# Designing a nanobody against an antibiotic biosynthesis monooxygenase

The target is an antibiotic biosynthesis monooxygenase from Actinomycetota. The site on it runs from an acidic helical stretch, through a proline-containing loop, into a largely hydrophobic strand.

Target sequence: MDAGQAFGFLVTLEAIPGRQHDVIEFLKKARQLVEAEHGTRTWYAFRSGSTTFGIFDTFDTADDRGVHLHGEVRAALEEFGDELFSAPPVITPVEVLGSKPRT

Starting nanobody: EVQLLESGGGLVQPGGSLRLSCAASGFTFSSYDMSWVRQAPGKGPEWVSGISKSGSRKYYAASVKGRFTISRDNSKNTLYLQMNSLRAEDTAVYYCARGWINIPGELYKPRGQGTLVTVSS

A model of the two together, with the target as the first chain:
């Protein structure tokens, strides 16, 4: 990865058993919120187990990542998350070491 | 204005106990999840524990699970941390914060001075 190396977050989300559908709907709405964030380069919401979900997103600069961290998705996680998740969401800053752009 | 005032720290021997308090004002306390974060000398912040708005769900870092108990009294706008079986590695300034999201290495914009806990023989 060259000088355009992206900044990112890996967000870990563990759903309360029985709330998996509500988490999916929450993530669909979160995608709509992030569409307005010009500084969010890529954004993926995913499911990796029965109750295990996550978000991986990337930013060109630390400033853009900071804007996202204090954005509407973060606010929604703080406001509604304790009724959806069995553990606190974990937002881990990451350094993107490589990516393969679509050609 | 959001204000959080931590108290209850002090010097304690390994294996001892302390109870920390956090008095909250300037916001509707019962509408917010809350957390404790600590910062050891020369280290970055570490999330310790979180509690839901009603107090019905409680969360702990692996390093403190089984030894620390978070609680809240919404009628008194107060957050608590009961710390048992204290170890030298628990030595830190302890802060309370609004919010429950775990962001490794970051404080949730602390409002108070924190309260110092020193575990030493």
């Amino acid at each position: 990865m060259d000088a355009g190396q992206a900044f990112g977050f890996l967000v870990t989300l563990e759903a309360i058993p029985g709330r998996q559908h509500d988490v999916i709907e929450f993530l669909k709405k979160a995608r709509q919120l992030v569409e307005a964030e010009h500084g969010t380069r890529t954004w993926y919401a995913f499911r990796s187990g029965s109750t295990t979900f996550g978000i991986f997103d990337t930013f060109d600069t630390a400033d853009d990542r900071g804007v996202h961290l204090h954005g509407e998705v973060r606010a929604a996680l703080e406001e509604f998350g304790d009724e959806l998740f069995s553990a606190p969401p974990v937002i881990t800053p990451v350094e993107v070491l490589g990516s393969k752009p679509r050609t | 204005e959001v204000q959080l005032l931590e108290s209850g720290g002090g010097l304690v021997q390994p294996g001892g106990s302390l109870r920390l308090s956090c008095a909250a004002s300037g916001f509707t306390f019962s509408s917010y999840d809350m957390s404790w974060v600590r910062q050891a000398p020369g280290k970055g912040p570490e999330w310790v524990s979180g509690i839901s708005k009603s107090g019905s769900r409680k969360y702990y870092a692996a390093s403190v699970k089984g030894r620390f108990t978070i609680s809240r009294d919404n009628s008194k706008n107060t957050l608590y941390l009961q710390m048992n079986s204290l170890r030298a590695e628990d030595t830190a300034v302890y802060y309370c914060a609004r919010g429950w999201i775990n962001i490794p290495g970051e404080l949730y914009k602390p409002r108070g001075q924190g309260t110092l806990v020193t575990v030493s023989s």

Numbering is sequential along each chain and follows no antibody scheme. All structures and binding effects described here are computed predictions, and none is a measurement. Each trial makes one replacement in the best design so far, called the reference.

## CDR3 and CDR2 along the helix and strand

Trial 1 changes the nanobody's Ile101 to Trp. This CDR3 isoleucine lies against target Leu77, Glu78, Pro89 and Ile91, between helix and strand. The variant scores far below the reference. It has no reliable pose, so overcrowding by the large indole ring is only an inference.

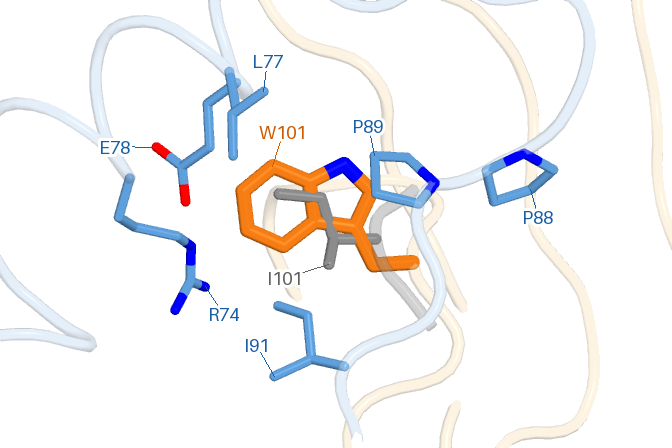
Ile101 to Trp, with the old side chain gray, the new one orange and target residues, including Leu77, Glu78, Pro89 and Ile91, blue. These views use one predicted model apiece and draw its polar contacts as dashes; some don't hold up in repeat predictions, and the text doesn't count them.

In trial 2 the replacement is Lys53 to Asn, in CDR2. The lysine forms a salt bridge with target Asp82 and a hydrogen bond to the backbone of Glu79. This design is predicted to bind far worse. Its placement is uncertain, but a short, neutral amide plausibly lacks the reach and charge that suit this acidic patch.

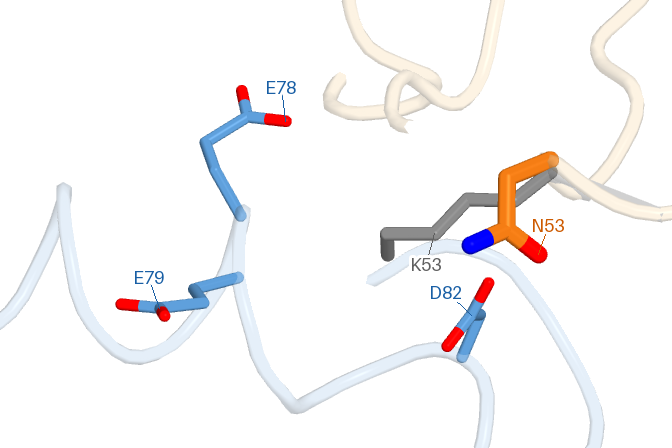
Lys53 to Asn, laid onto the earlier design's pose, beside target Glu78, Glu79 and Asp82.

Trial 3 tries Ile101 to Thr at the spot lined by target Leu77, Glu78, Pro89 and Ile91. It comes out behind in the prediction. Threonine still touches Pro89 and Ile91 and hydrogen-bonds to Glu78, but loses Leu77. Elsewhere, binder Arg57 gains a hydrogen bond to the backbone of target Asp82, and binder Pro104 shifts from Val90 to Ile91 and Pro93. The new polar contacts apparently do not repay the lost hydrophobic fit.

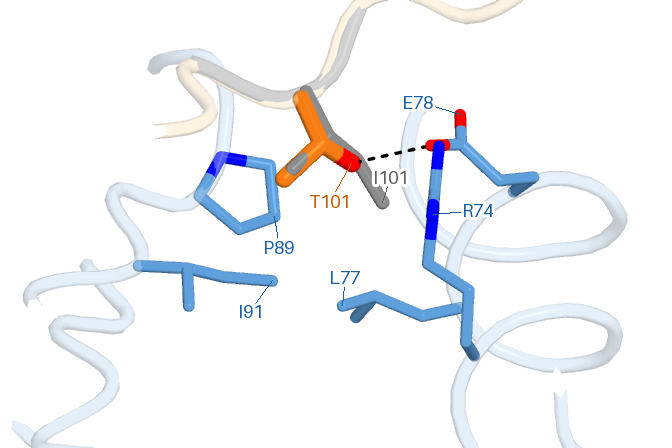
Ile101 to Thr among target Leu77, Glu78, Pro89 and Ile91.

The same isoleucine, between helix and strand, is the subject of trial 4: Ile101 to Met. The result scores below the reference, and no dependable pose emerges. Since methionine is also hydrophobic, the compact, branched shape of isoleucine probably matters too.

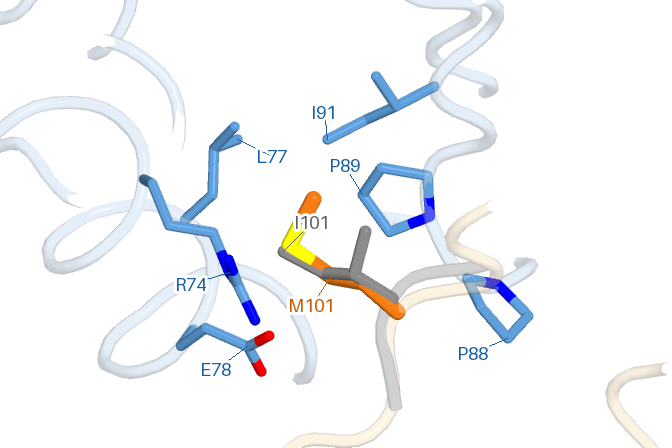
Ile101 to Met, with target Leu77, Glu78, Pro89 and Ile91 around it.

Trial 5 moves along CDR3 with Asn102 to Pro. The asparagine pairs its backbone with those of target Pro89 and Ile91 and rests against Val90. Predicted binding is essentially unchanged. Proline, which has no backbone NH, gives up that pairing and touches Pro88, while binder Pro104 leaves Val90. New contacts may compensate: binder Trp100 hydrogen-bonds to the Leu77 backbone and leans on Glu78, and binder Ile103 reaches Leu69. The reference keeps Asn102.

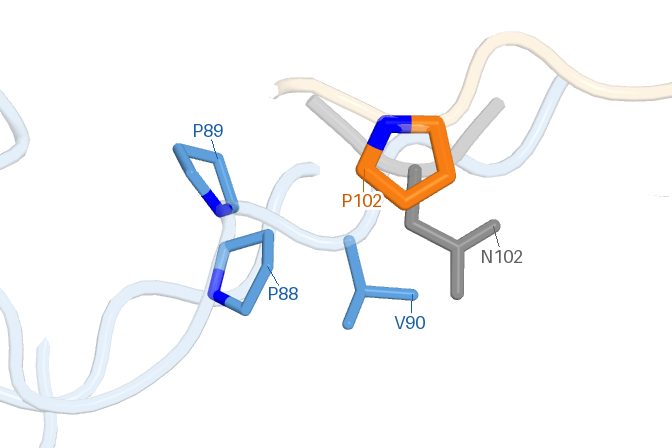
Asn102 to Pro next to target Pro88, Pro89 and Val90.

Trial 6, Ile101 to Phe, again alters the side chain that meets target Leu77, Glu78, Pro89 and Ile91. It falls far behind in the prediction. The complex cannot be modelled with confidence, but as with tryptophan, a rigid aromatic ring may be too bulky here.

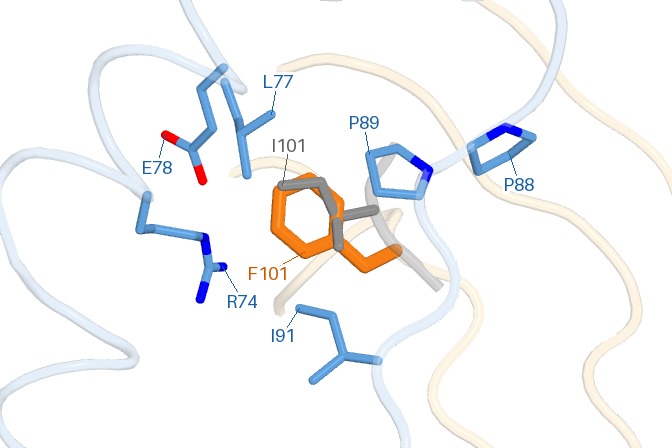
Ile101 to Phe, shown with target Leu77, Glu78, Pro89 and Ile91.

Trial 7 changes Gly99 to Met, at a CDR3 position that only grazes target Glu78. The variant is predicted to bind much worse, with no trustworthy pose to inspect. Glycine needs little room and allows unusual backbone angles, and either property could help position the residues that follow it.

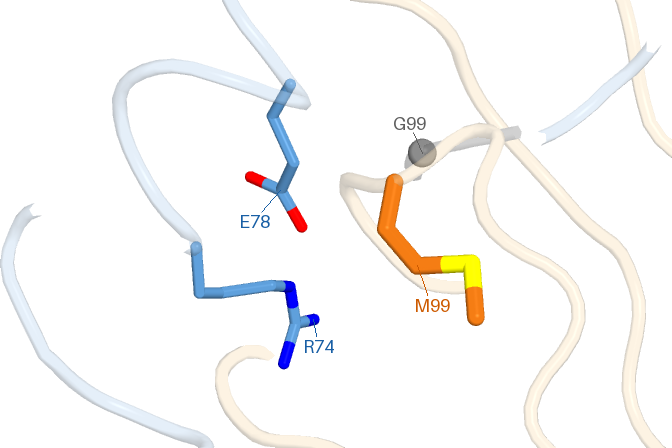
Gly99 to Met near target Arg74 and Glu78.

With trial 8 comes Ile101 to Arg, where the isoleucine touches target Glu78 as well as nonpolar Leu77, Pro89 and Ile91. This scores far below the reference and leaves the pose unresolved. Arginine could in principle pair with Glu78, but a long, charged side chain is probably costly in such a hydrophobic space.

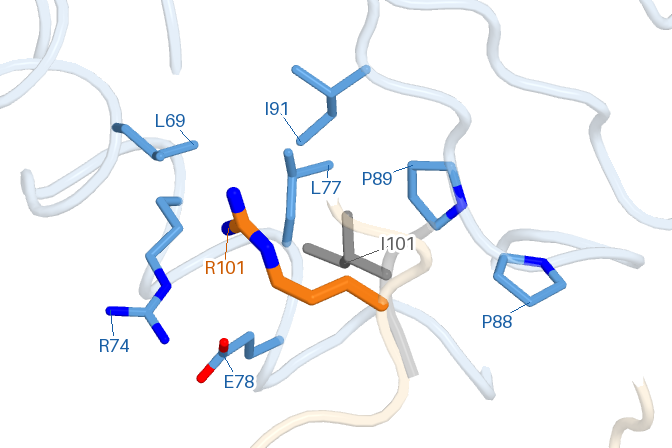
Ile101 to Arg amid target Arg74, Leu77, Glu78, Pro89 and Ile91.

Trial 9 makes the replacement Gly99 to Ile, at the glycine that lightly brushes target Glu78. The design comes out far behind in the prediction, again without a reliable pose. Flexible methionine and branched isoleucine fare alike, which suggests that the loop needs the small size or backbone freedom of glycine.

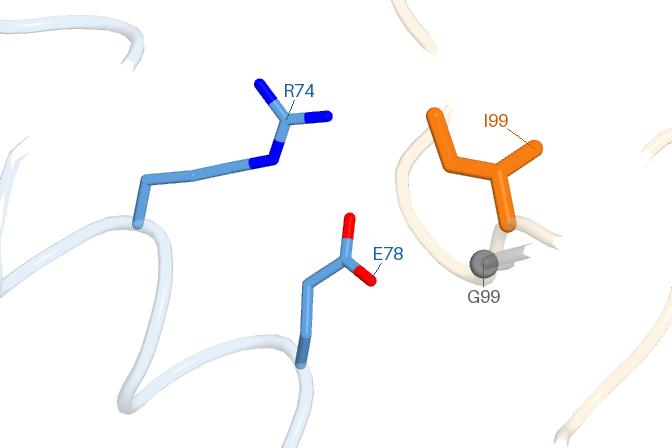
Gly99 to Ile alongside target Arg74 and Glu78.

## The far end of CDR3

Trial 10 changes Lys109 to Thr. This binder lysine has no persistent contact with the target. The variant scores above the reference, and Thr109 is carried forward.

Threonine makes no lasting contact either, so the differences lie elsewhere. Binder Arg57 leaves target Ile16 and hydrogen-bonds to the Asp82 backbone, binder Ile103 settles against Ile91, and binder Ser52 loses touch with Asp82. An indirect effect on loop shape is possible, but the contacts do not establish the cause.

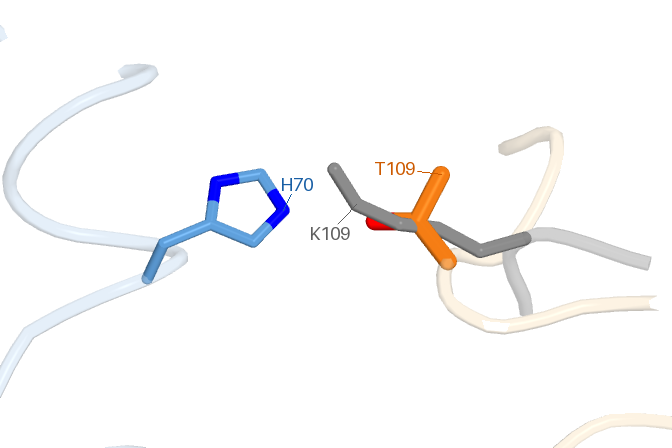
Lys109 to Thr, with target His70 drawn.

## CDR1 and CDR3 at the acidic helix

Trial 11 is Asp33 to Lys, in CDR1. The aspartate touches target Asp82 and holds its negative charge close to both that residue and Glu78. The new design is predicted to bind better and becomes the reference, now carrying Lys33 and Thr109.

Lys33 forms a salt bridge with Asp82, lies against Glu78 and Asp82, and hydrogen-bonds to the backbones of Glu78 and Glu79. Its neighbours adjust: binder Lys53 trades its earlier contacts for a salt bridge with Glu79, binder Arg57 rests on Asp82, and binder Ile101 adds a backbone hydrogen bond to Glu78, although binder Trp100 loses Ala87. The likely benefit is that a repulsion between like charges becomes an attraction.

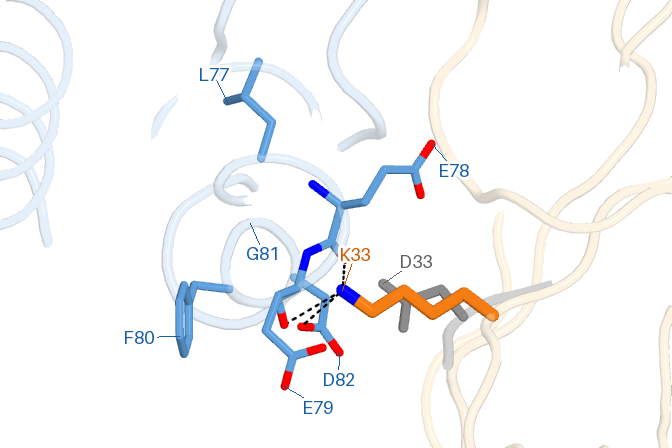
Asp33 to Lys facing the target stretch from Leu77 to Asp82.

Trial 12 changes Trp100 to Leu in CDR3. The tryptophan covers target Glu78, Gly81, Asp82, Pro88 and Pro89, and its backbone hydrogen-bonds to Glu78. The variant scores far below the reference. Leucine retains only the backbone bond and the Pro88 contact. Binder Ile101 now touches Arg74 but loses its hydrogen bond to Glu78, while the binder's Lys53 salt bridge and the packing of Lys33 against Asp82 also go. The broad indole seems to span helix and loop in a way leucine cannot.

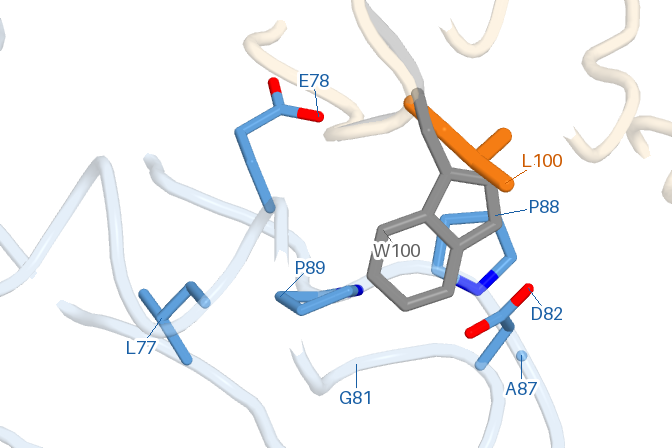
Trp100 to Leu with target Glu78, Gly81, Asp82, Pro88 and Pro89.

## CDR2 and CDR1 across the loop and helix

In trial 13 the replacement is Tyr59 to Met, where the CDR2 tyrosine sits against target Ala87 and Pro88. Predicted binding is much worse. Methionine touches both residues and Ser86 as well, while binder Ile101 gains Arg74 and loses its backbone bond to Glu78. The local contacts do not explain so large a drop, though a flexible chain may support the loop less well than a flat ring.

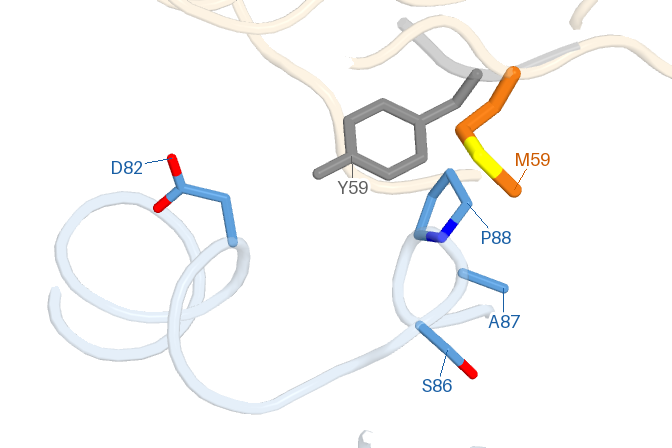
Tyr59 to Met beside target Ser86, Ala87 and Pro88.

Trial 14, Tyr59 to Phe, removes just the hydroxyl from the side chain that meets target Ala87 and Pro88. It comes out behind in the prediction. Phenylalanine preserves both contacts, but binder Arg57 loses its packing and the salt bridge it makes with Asp82 in the reference. The hydroxyl may therefore help organize that neighbouring polar interaction.

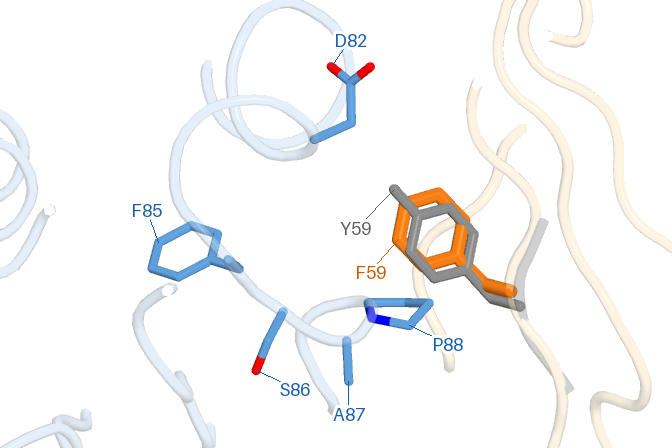
Tyr59 to Phe near target Asp82, Ala87 and Pro88.

Trial 15 changes Lys33 to Thr, replacing the lysine that pairs with target Asp82 and bonds to the Glu78 and Glu79 backbones. The design scores below the reference. Threonine merely touches Asp82, and several neighbouring contacts revert: binder Lys53 swaps its Glu79 salt bridge for a bond to that residue's backbone, and binder Ile101 loses its hydrogen bond to Glu78. This suggests that lysine contributes through its own charge and reach, beyond simply removing the original aspartate.

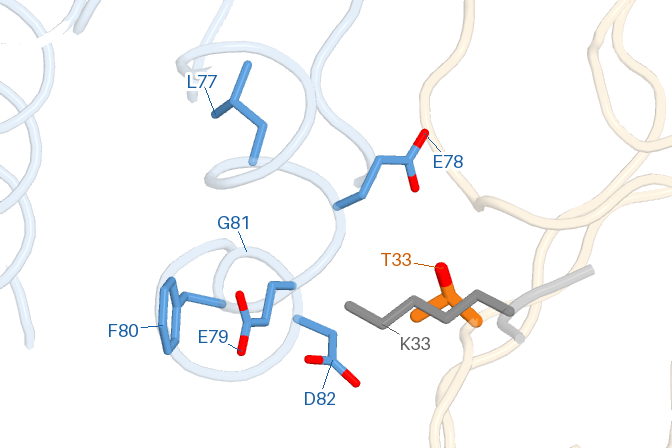
Lys33 to Thr opposite target Glu78, Glu79 and Asp82.

Trial 16 tries Tyr59 to Leu at the contact with target Ala87 and Pro88. The variant is predicted to bind far worse. Leucine still reaches both residues, but binder Lys33 no longer lies against Asp82, and binder Ile101 loses its Glu78 hydrogen bond. New contacts from binder Ile101 to Arg74 and binder Asn102 to Pro88 evidently do not compensate. Because leucine and methionine cost more than phenylalanine, both the ring and the hydroxyl probably contribute.

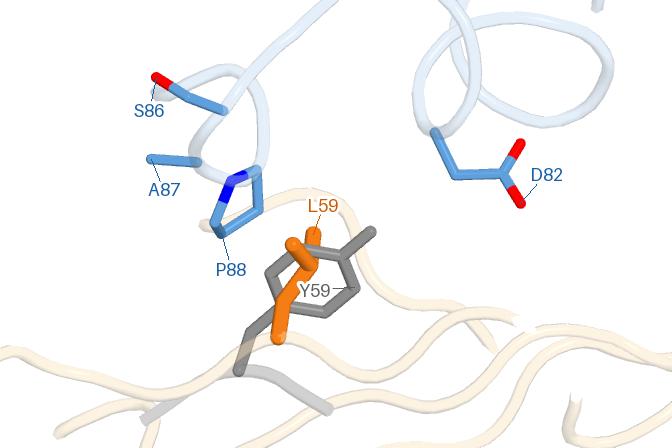
Tyr59 to Leu with target Asp82, Ser86, Ala87 and Pro88.

## The whole interface

The best design overall is the one from trial 11, combining Lys109 to Thr with Asp33 to Lys. It scores far above the starting nanobody, and its interface is predicted with confidence.

Final nanobody: EVQLLESGGGLVQPGGSLRLSCAASGFTFSSYKMSWVRQAPGKGPEWVSGISKSGSRKYYAASVKGRFTISRDNSKNTLYLQMNSLRAEDTAVYYCARGWINIPGELYTPRGQGTLVTVSS

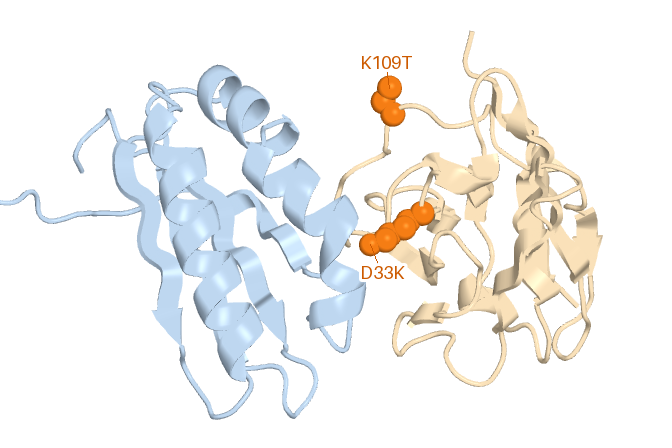
The final complex, with the target pale blue, the binder pale orange and the changed side chains, Lys33 and Thr109, as orange spheres.

The predictions favor positive charge facing the target's acidic helix, with binder Lys33, Lys53 and Arg57 engaging Glu78, Glu79 and Asp82. Beside that patch they favor closely fitting shapes on the binder: Tyr59 against the loop, broad Trp100 between helix and loop, and compact, hydrophobic Ile101 between helix and strand. Framework Trp47, never varied, also touches target Pro88. Binder residues 102 to 104 follow the strand, although proline at 102 scores about as well as asparagine with different contacts.

Binder positions with little direct contact matter too, with glycine preferred at 99 and threonine over lysine at 109. The choices to avoid, according to these predictions, are an acid or a short neutral residue at 33, asparagine at 53, bulk at 99, aliphatic substitutes for the rings at 59 and 100, loss of the hydroxyl at 59, and aromatic, long or polar side chains at 101.